Designing a nanobody against a trypanosomatid BolA-like protein

A histidine, with a ring that can both pack against neighbours and form hydrogen bonds, marks this site on a BolA-like protein from Trypanosomatidae. It sits on a helix near the start of the chain, followed by a short loop and a glutamate-rich strand. The binder is a nanobody, a single antibody domain.

Target sequence: MSSIQNTIVSRIHEAFQPAELEVTEISAEEAKYNVRIVSAAFADVPLIQRHRMVNDLFGEELRSGTIHALSISAKPPPS

Starting nanobody: QVQLVESGGGLVQAGASLRLSCAASGSSIDSDDAQFGWYRQAPGKQRELVAAISSGGSSTNYADSVKGRFTISRDRAKNMVYLQMNSLKPEDTAVYYCNFELRRGKLARYSWGQGTQVTVSS

Predicted starting complex, target first:
Amino acid sequence: MSSIQNTIVSRIHEAFQPAELEVTEISAEEAKYNVRIVSAAFADVPLIQRHRMVNDLFGEELRSGTIHALSISAKPPPS
Amino acid sequence: QVQLVESGGGLVQAGASLRLSCAASGSSIDSDDAQFGWYRQAPGKQRELVAAISSGGSSTNYADSVKGRFTISRDRAKNMVYLQMNSLKPEDTAVYYCNFELRRGKLARYSWGQGTQVTVSS
């Protein structure tokens, strides 16, 4: 697992304590990643705000290009 | 989808032992590409890896702070993962989470249980 992938996992885990997390390294060379997050933190949270919450964790990396693209699926657990 | 349920936590005095159990269910829990682990999180701290074991049981890994005191094991027939915790210290106080990791190609999938509290008093 790449150092960047480990960073993505660790920060999401800390911030959202997800029941389920899926990380796909689309391209390490292009620094493109996809995350699928299932967390109670997203209950009653509008989709736009969920994406903002996740993007804010990686603001520096997105700005610097350490993460070039981050595709996000953020959902609450099934009720 | 993998479901993980922890049990065995409690309040004990320093120097005591506890055994945590994790019941695992779901597809792919016996995959050669799978790993189980225990994480812990103390109040105000980041969640940290404590111990990990491959699905087949041949490979283990421990945080330096628990080496020699904690042992991870897996009973494949019963779909159980255990953490034997000996010589417990107040610093081991945390919520302990069972974890499942599956890696296939570019995909990594992680699941965590709801956690079990371990409190070690001096």
């Amino acid at each position: 697992m790449s150092s960047i992938q480990n960073t993505i996992v660790s920060r999401i885990h800390e911030a959202f304590q997800p029941a389920e997390l899926e990380v796909t390294e689309i391209s390490a060379e292009e620094a493109k990643y996809n995350v699928r997050i299932v967390s109670a933190a997203f209950a009653d949270v509008p989709l736009i705000q969920r994406h903002r919450m996740v993007n804010d964790l990686f603001g520096e990396e997105l700005r610097s290009g350490t993460i070039h693209a981050l595709s996000i699926s953020a959902k609450p657990p099934p009720s | 989808q993998v479901q993980l349920v922890e049990s065995g936590g409690g309040l004990v005095q320093a120097g005591a032992s506890l055994r945590l159990s994790c019941a695992a269910s779901g597809s792919s829990i016996d995959s050669d590409d799978a790993q189980f682990g225990w994480y812990r999180q103390a109040p105000g701290k980041q969640r940290e890896l404590v111990a990990a074991i491959s699905s087949g049981g041949s490979s283990t890994n421990y945080a330096d702070s628990v080496k020699g005191r904690f042992t991870i094991s897996r009973d494949r027939a019963k779909n159980m993962v255990y953490l034997q915790m000996n010589s417990l210290k107040p610093e081991d106080t945390a919520v302990y989470y069972c974890n499942f990791e599956l890696r296939r190609g570019k995909l990594a999938r992680y699941s965590w249980g709801q956690g079990t509290q371990v409190t070690v008093s001096s």

Residues are numbered sequentially along each chain, without an antibody numbering scheme. Every structure and effect on binding here is a computer model's estimate, presumably sensible but never measured. Each design mutates the parent, the best nanobody up to that point, and is compared with it. The starting nanobody is the first parent, and the model cannot place it on the target with confidence.

Design 1. What does Tyr110→Gln do in the nanobody's third binding loop, CDR3, where the tyrosine has no reliable contacts to read? Result: The design underperforms in silico and is set aside. Exchanging the aromatic ring for a flexible amide leaves the binding position uncertain, so no contact explains the drop.

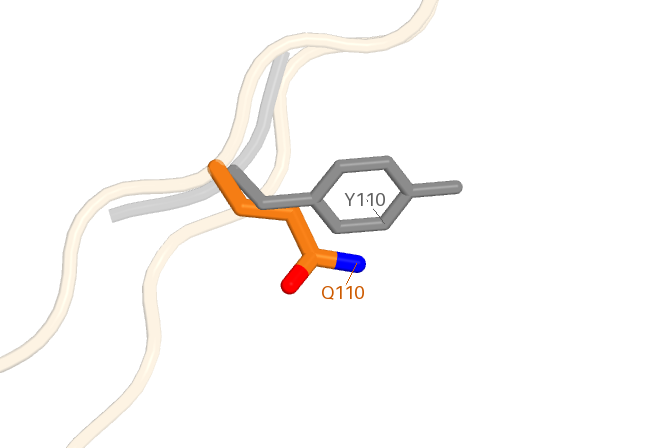
Tyr110→Gln, with the old binder laid onto the new pose and the old side chain gray, the new one orange and target residues blue, though none is near enough to appear. The close-ups each come from a single predicted structure, whose polar contacts are dashed; the discussion ignores those that don't recur across predictions.

Design 2. How does a shorter amide, Tyr110→Asn, fare in place of the same unplaced tyrosine? Result: Predicted binding is weaker, and the parent stays. The nanobody again has no settled position, leaving the cause unclear.

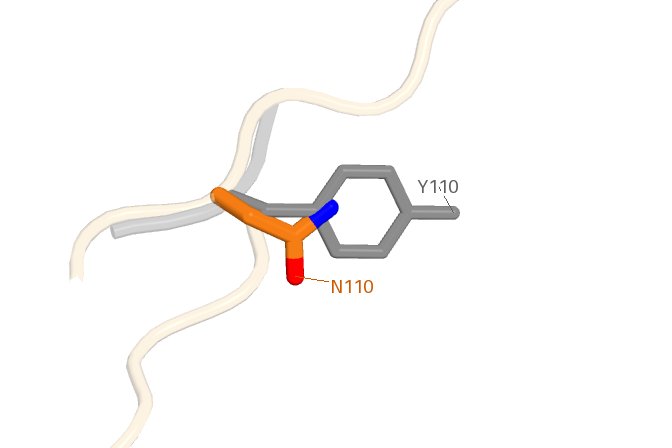
Tyr110→Asn, with the old binder laid onto the new pose and no target residue close enough to draw.

Design 3. What follows from Ala108→Leu, which enlarges a small CDR3 side chain with no established target partner? Result: The design performs about the same in silico and is not kept. Its placement remains doubtful, so this extra aliphatic bulk seems insufficient to anchor the loop.

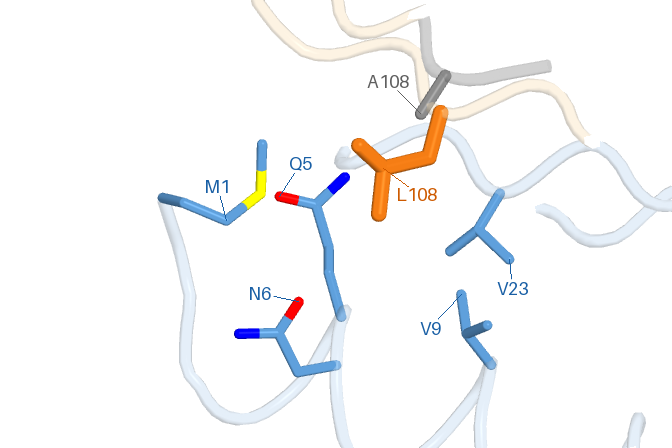
Ala108→Leu beside target residues Met1, Gln5, Asn6, Val9 and Val23.

Design 4. What happens with Tyr110→Pro, given that the tyrosine's contacts are still unknown? Result: This is a poorer predicted binder, and the parent stands. Proline restricts the backbone and lacks an amide hydrogen, but without a trustworthy pose neither property can be tied to the loss.

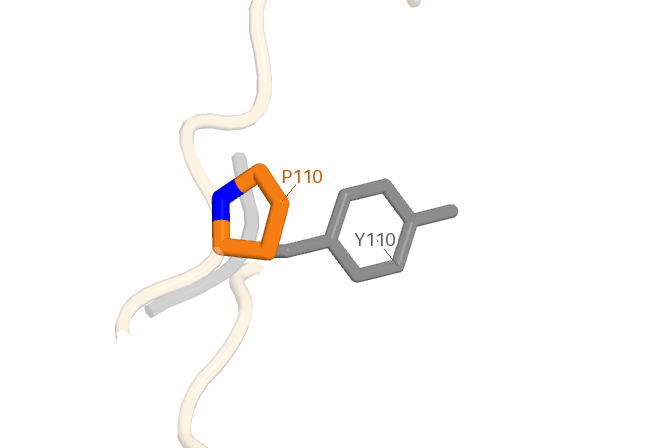
Tyr110→Pro, with the old binder laid onto the new pose and no target residue in range.

Design 5. How does Arg103→Met, which removes a positive charge from a CDR3 residue with no defined contacts, affect the nanobody? Result: The mutation is expected to reduce affinity and is dropped. No dependable pose emerges to show why.

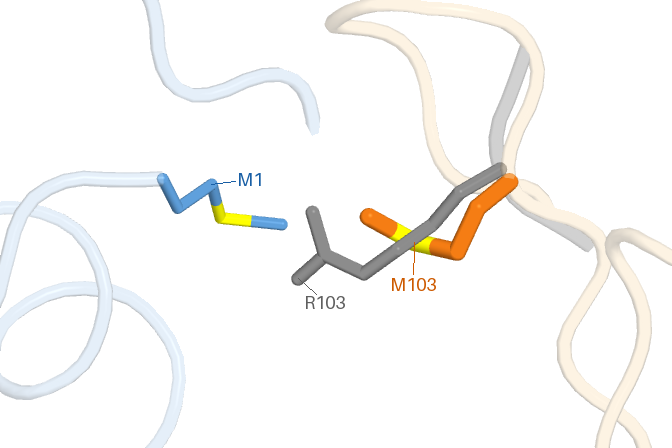
Arg103→Met near target Met1, with the old binder laid onto the new pose.

Design 6. What does Ala108→Phe do, putting an aromatic ring where the alanine has no known partner? Result: The design outperforms the parent by a wide margin in silico and replaces it. The nanobody now takes a definite position, with Phe108 resting against Val9 of the target helix and its backbone hydrogen-bonding to that of Val23 on the target strand. The broad, rigid ring probably covers this hydrophobic patch better than alanine or leucine, holding CDR3 where it can pair with the strand.

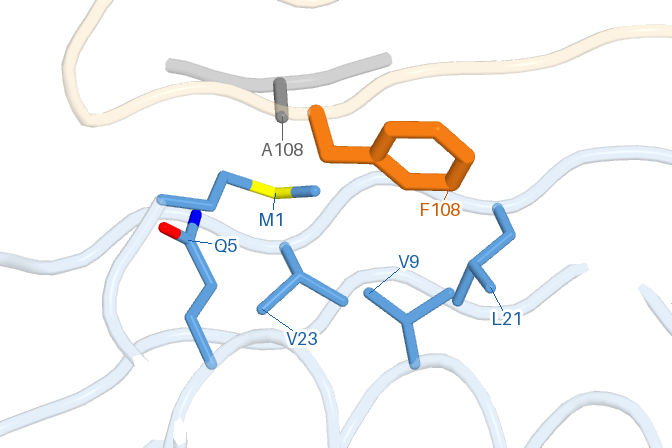
Ala108→Phe among target residues Met1, Gln5, Val9, Leu21 and Val23.

Design 7. What comes of Phe108→Glu, replacing the residue that lies against target Val9 and pairs with the Val23 backbone? Result: Predicted binding is far weaker, so Phe108 stays. The defined pose disappears, plausibly because a carboxylate is costly to bury against nonpolar side chains.

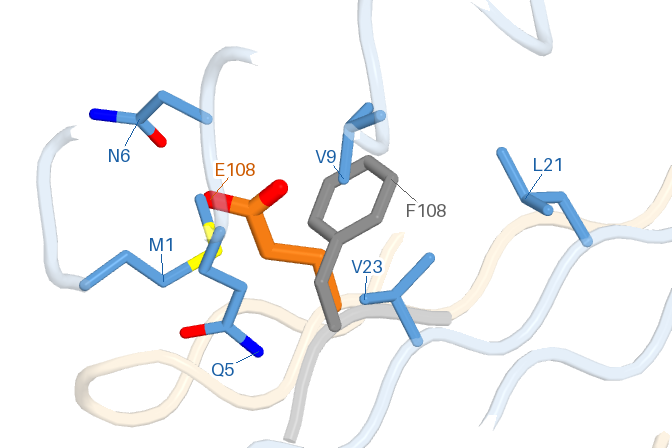
Phe108→Glu laid onto the parent's pose, with target Met1, Gln5, Asn6, Val9, Leu21 and Val23.

Design 8. In the current parent, Tyr110 hydrogen-bonds to target His13, packs against Pro18 and Leu21, and pairs with the Leu21 backbone. What does Tyr110→Val do? Result: It is a much poorer predicted binder and is discarded. The model can no longer place the nanobody reliably. Valine cannot reproduce the tyrosine's reach, and its branch next to the backbone may fit badly here, though the contacts do not settle the cause.

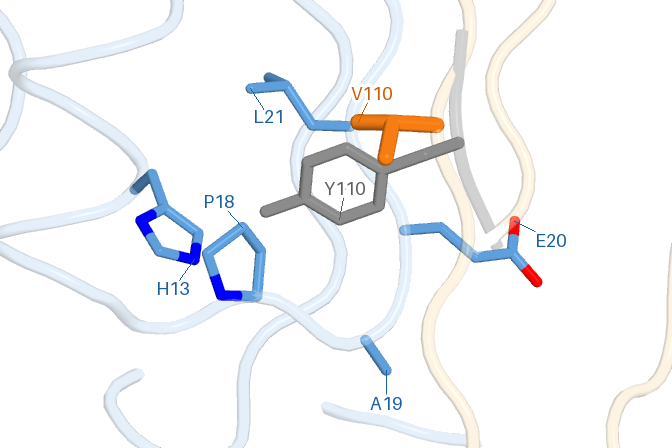
Tyr110→Val with target residues His13, Pro18, Ala19, Glu20 and Leu21.

Design 9. What is the effect of Gly105→Phe, at a CDR3 glycine that makes no lasting contact with the target? Result: Expected affinity is essentially unchanged, and the parent is retained. The ring finds no steady partner either, suggesting that bulk here is tolerated but unused.

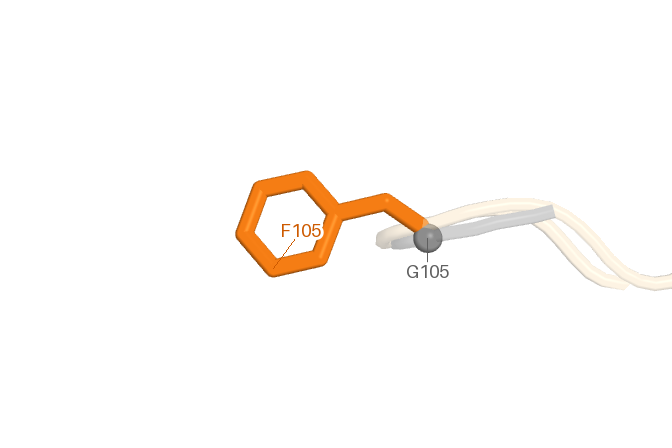
Gly105→Phe, with no target residue near enough to show.

Design 10. How does Gly105→Ser fare at that same uninvolved glycine? Result: The mutation is expected to enhance affinity, and this design becomes the parent. Ser105 only brushes target Met1, Ser2 and Gln5. Such faint contacts explain little, but a small polar residue may steady the loop near the start of the helix in a way that glycine and phenylalanine do not.

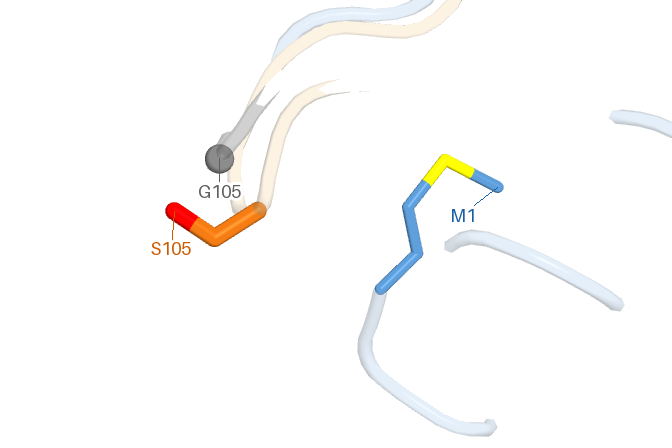
Gly105→Ser next to target Met1.

Design 11. With Ser105 present, Phe108 lies against target Met1 and Val9 and still pairs with the Val23 backbone. What does Phe108→Glu do in this setting? Result: The design underperforms severely in silico and is rejected. The pose is again lost, so the apparent mismatch between charge and hydrophobic patch holds in both backgrounds.

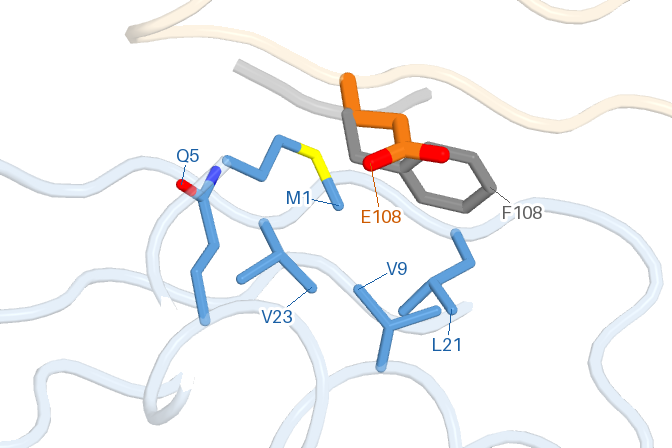
Phe108→Glu laid onto the parent's pose, with target Met1, Gln5, Val9, Leu21 and Val23.

Design 12. Lys106 in CDR3 packs against target Glu25, while its backbone hydrogen-bonds to Gln5 and to the Glu25 backbone. What follows from Lys106→Ser? Result: Predicted binding holds about level, and the parent keeps its lysine. Serine gives up the packing but preserves the hydrogen bonds, which suggests that this position works mainly through its backbone.

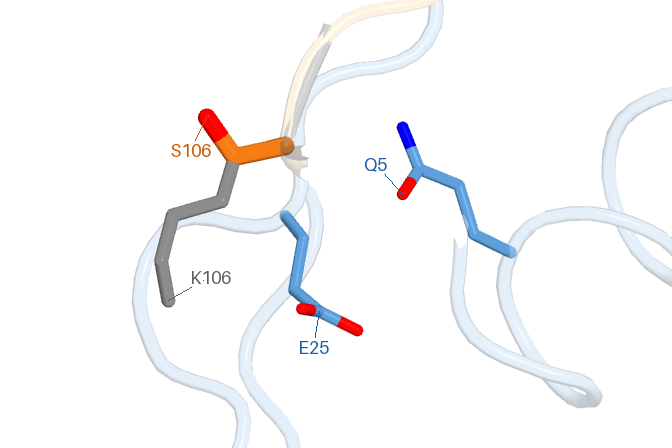
Lys106→Ser with target residues Gln5 and Glu25.

Design 13. What happens when Phe108→Asn puts a short, neutral amide in place of the residue touching target Met1, Val9 and the Val23 backbone? Result: A large drop in affinity is predicted, and the parent is unchanged. The nanobody has no secure placement. Even without a charge, a short polar group seems unable to stand in for the ring.

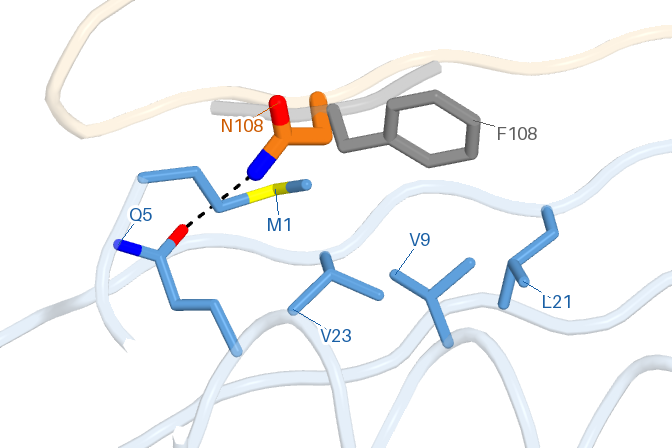
Phe108→Asn among target residues Met1, Gln5, Val9, Leu21 and Val23.

Design 14. How does the longer amide of Phe108→Gln fare against the same target partners, Met1, Val9 and Val23? Result: It is a poorer predicted binder and is not carried forward. Gln108 keeps the packing and backbone pairing and adds a hydrogen bond to target Asn6, while the nanobody's Lys106 loses its backbone bond to Gln5. Glutamine is apparently long enough to reach the patch and, unlike glutamate, carries no charge, but its new bond does not seem to repay the loss of the ring.

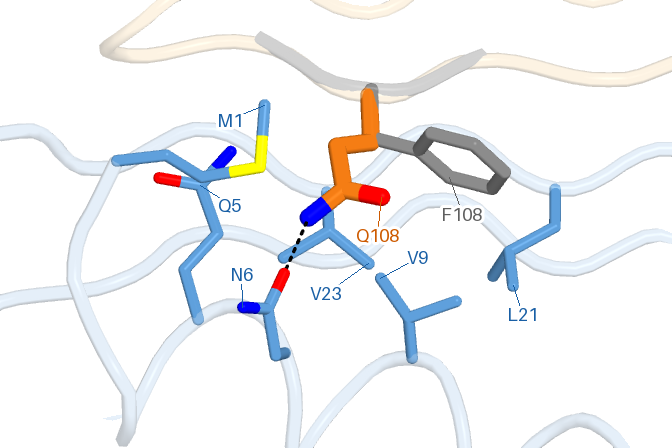
Phe108→Gln with target residues Met1, Gln5, Asn6, Val9, Leu21 and Val23.

Design 15. What does Phe108→Asp do to the position that meets target Met1 and Val9 and pairs with Val23? Result: Predicted binding is much weaker, and phenylalanine remains. No reliable pose survives. Aspartate probably combines the shortness of asparagine with the unwelcome charge of glutamate.

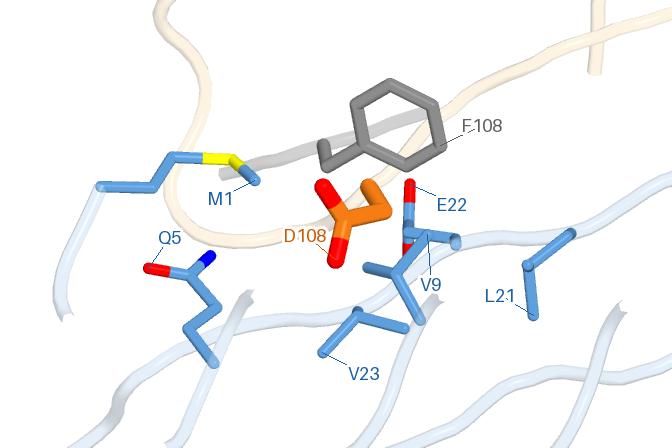
Phe108→Asp laid onto the parent's pose, with target Met1, Gln5, Val9, Leu21, Glu22 and Val23.

Design 16. What comes of Tyr110→Ala, trimming the residue that hydrogen-bonds to target His13, packs against Pro18 and Leu21, and pairs with the Leu21 backbone? Result: The design outperforms the parent in silico and takes its place. Ala110 keeps only the backbone pairing, but the nanobody's framework moves in: Tyr39 and Arg47 pack against His13, and Arg47 also hydrogen-bonds to it. Meanwhile, the nanobody's Lys106 loses its backbone bond to Gln5, and Arg109 stops packing against Glu22. Alanine may be small enough to let the framework approach, whereas valine perhaps removes the tyrosine's contacts without freeing enough room. Glutamine, asparagine and proline are also larger than alanine, although their parent lacks Phe108 and Ser105.

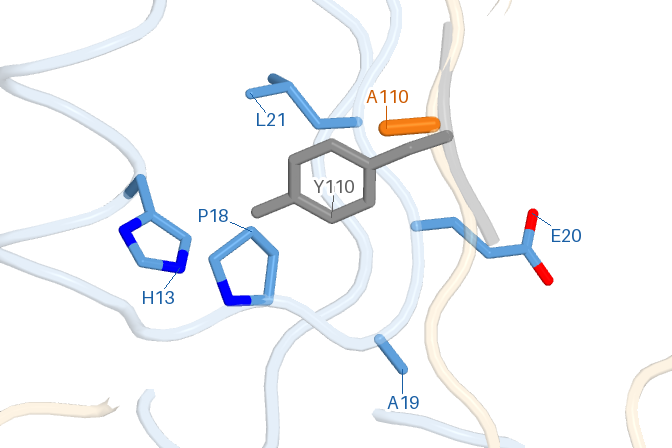
Tyr110→Ala with target residues His13, Pro18, Ala19, Glu20 and Leu21.

Design 17. What is the effect of Arg104→Pro, at a CDR3 arginine that only grazes target Met1? Result: The mutation is expected to reduce affinity sharply and is not kept. Pro104 has no steady target contact, and its neighbours shift. The nanobody's Arg103 stops packing against Met1 and Lys106 against Glu25, although Lys106 regains its backbone bond to Gln5 and Leu107 meets target Thr24. Proline's constrained backbone probably reshapes the loop, which would explain a large effect from so peripheral a residue.

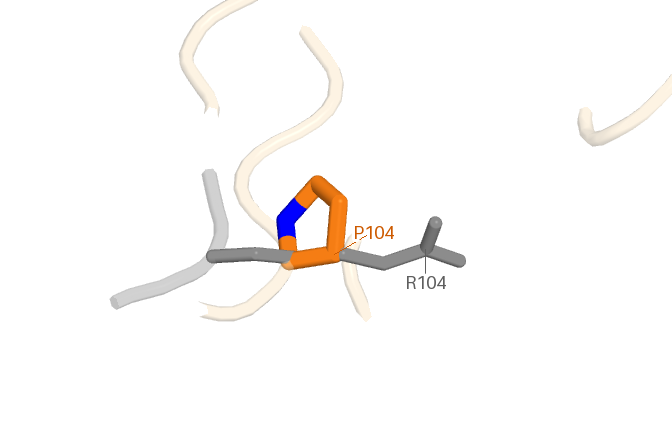
Arg104→Pro, with no target residue close enough to draw.

The best design overall is design 16, which carries Gly105→Ser/Ala108→Phe/Tyr110→Ala. It is a far better predicted binder than the starting nanobody, and its interface is modelled with confidence.

Final nanobody: QVQLVESGGGLVQAGASLRLSCAASGSSIDSDDAQFGWYRQAPGKQRELVAAISSGGSSTNYADSVKGRFTISRDRAKNMVYLQMNSLKPEDTAVYYCNFELRRSKLFRASWGQGTQVTVSS

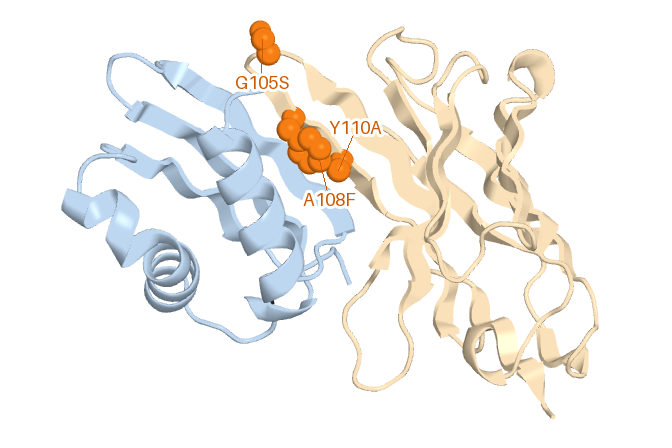
The whole final complex, with the target pale blue, the nanobody pale orange and the side chains that differ from the start as orange spheres.

What does this target want from a binder? The predictions favor a chain that runs alongside its strand, backbone to backbone. The nanobody's Lys106, Phe108, Ala110 and Trp112 pair with target Glu25, Val23, Leu21 and Ala19, respectively. Position 108 is the anchor and does best with a large aromatic ring over target Met1, Val9 and Leu21. Position 110 does best with little alanine, apparently leaving target His13 open to framework residues Tyr39 and Arg47. Serine is preferred at 105, where the final backbone hydrogen-bonds to target Gln5, while 106 accepts lysine or serine.

Other modelled contacts complete the interface, though no mutation tests them directly. In CDR3, Leu107 packs against target Glu22 and Arg109 forms a salt bridge with it. In the framework, Trp112 covers target His13, Pro18 and Ala19, Gln41 and Gln46 hydrogen-bond to target Gln17, and Arg47 rests on Gln17 and bonds to the Pro18 backbone.

The predictions favor keeping the nanobody's Arg103, which ends up against target Met1, and avoiding proline at 104, acidic or amide side chains at 108, and valine, proline or amides at 110.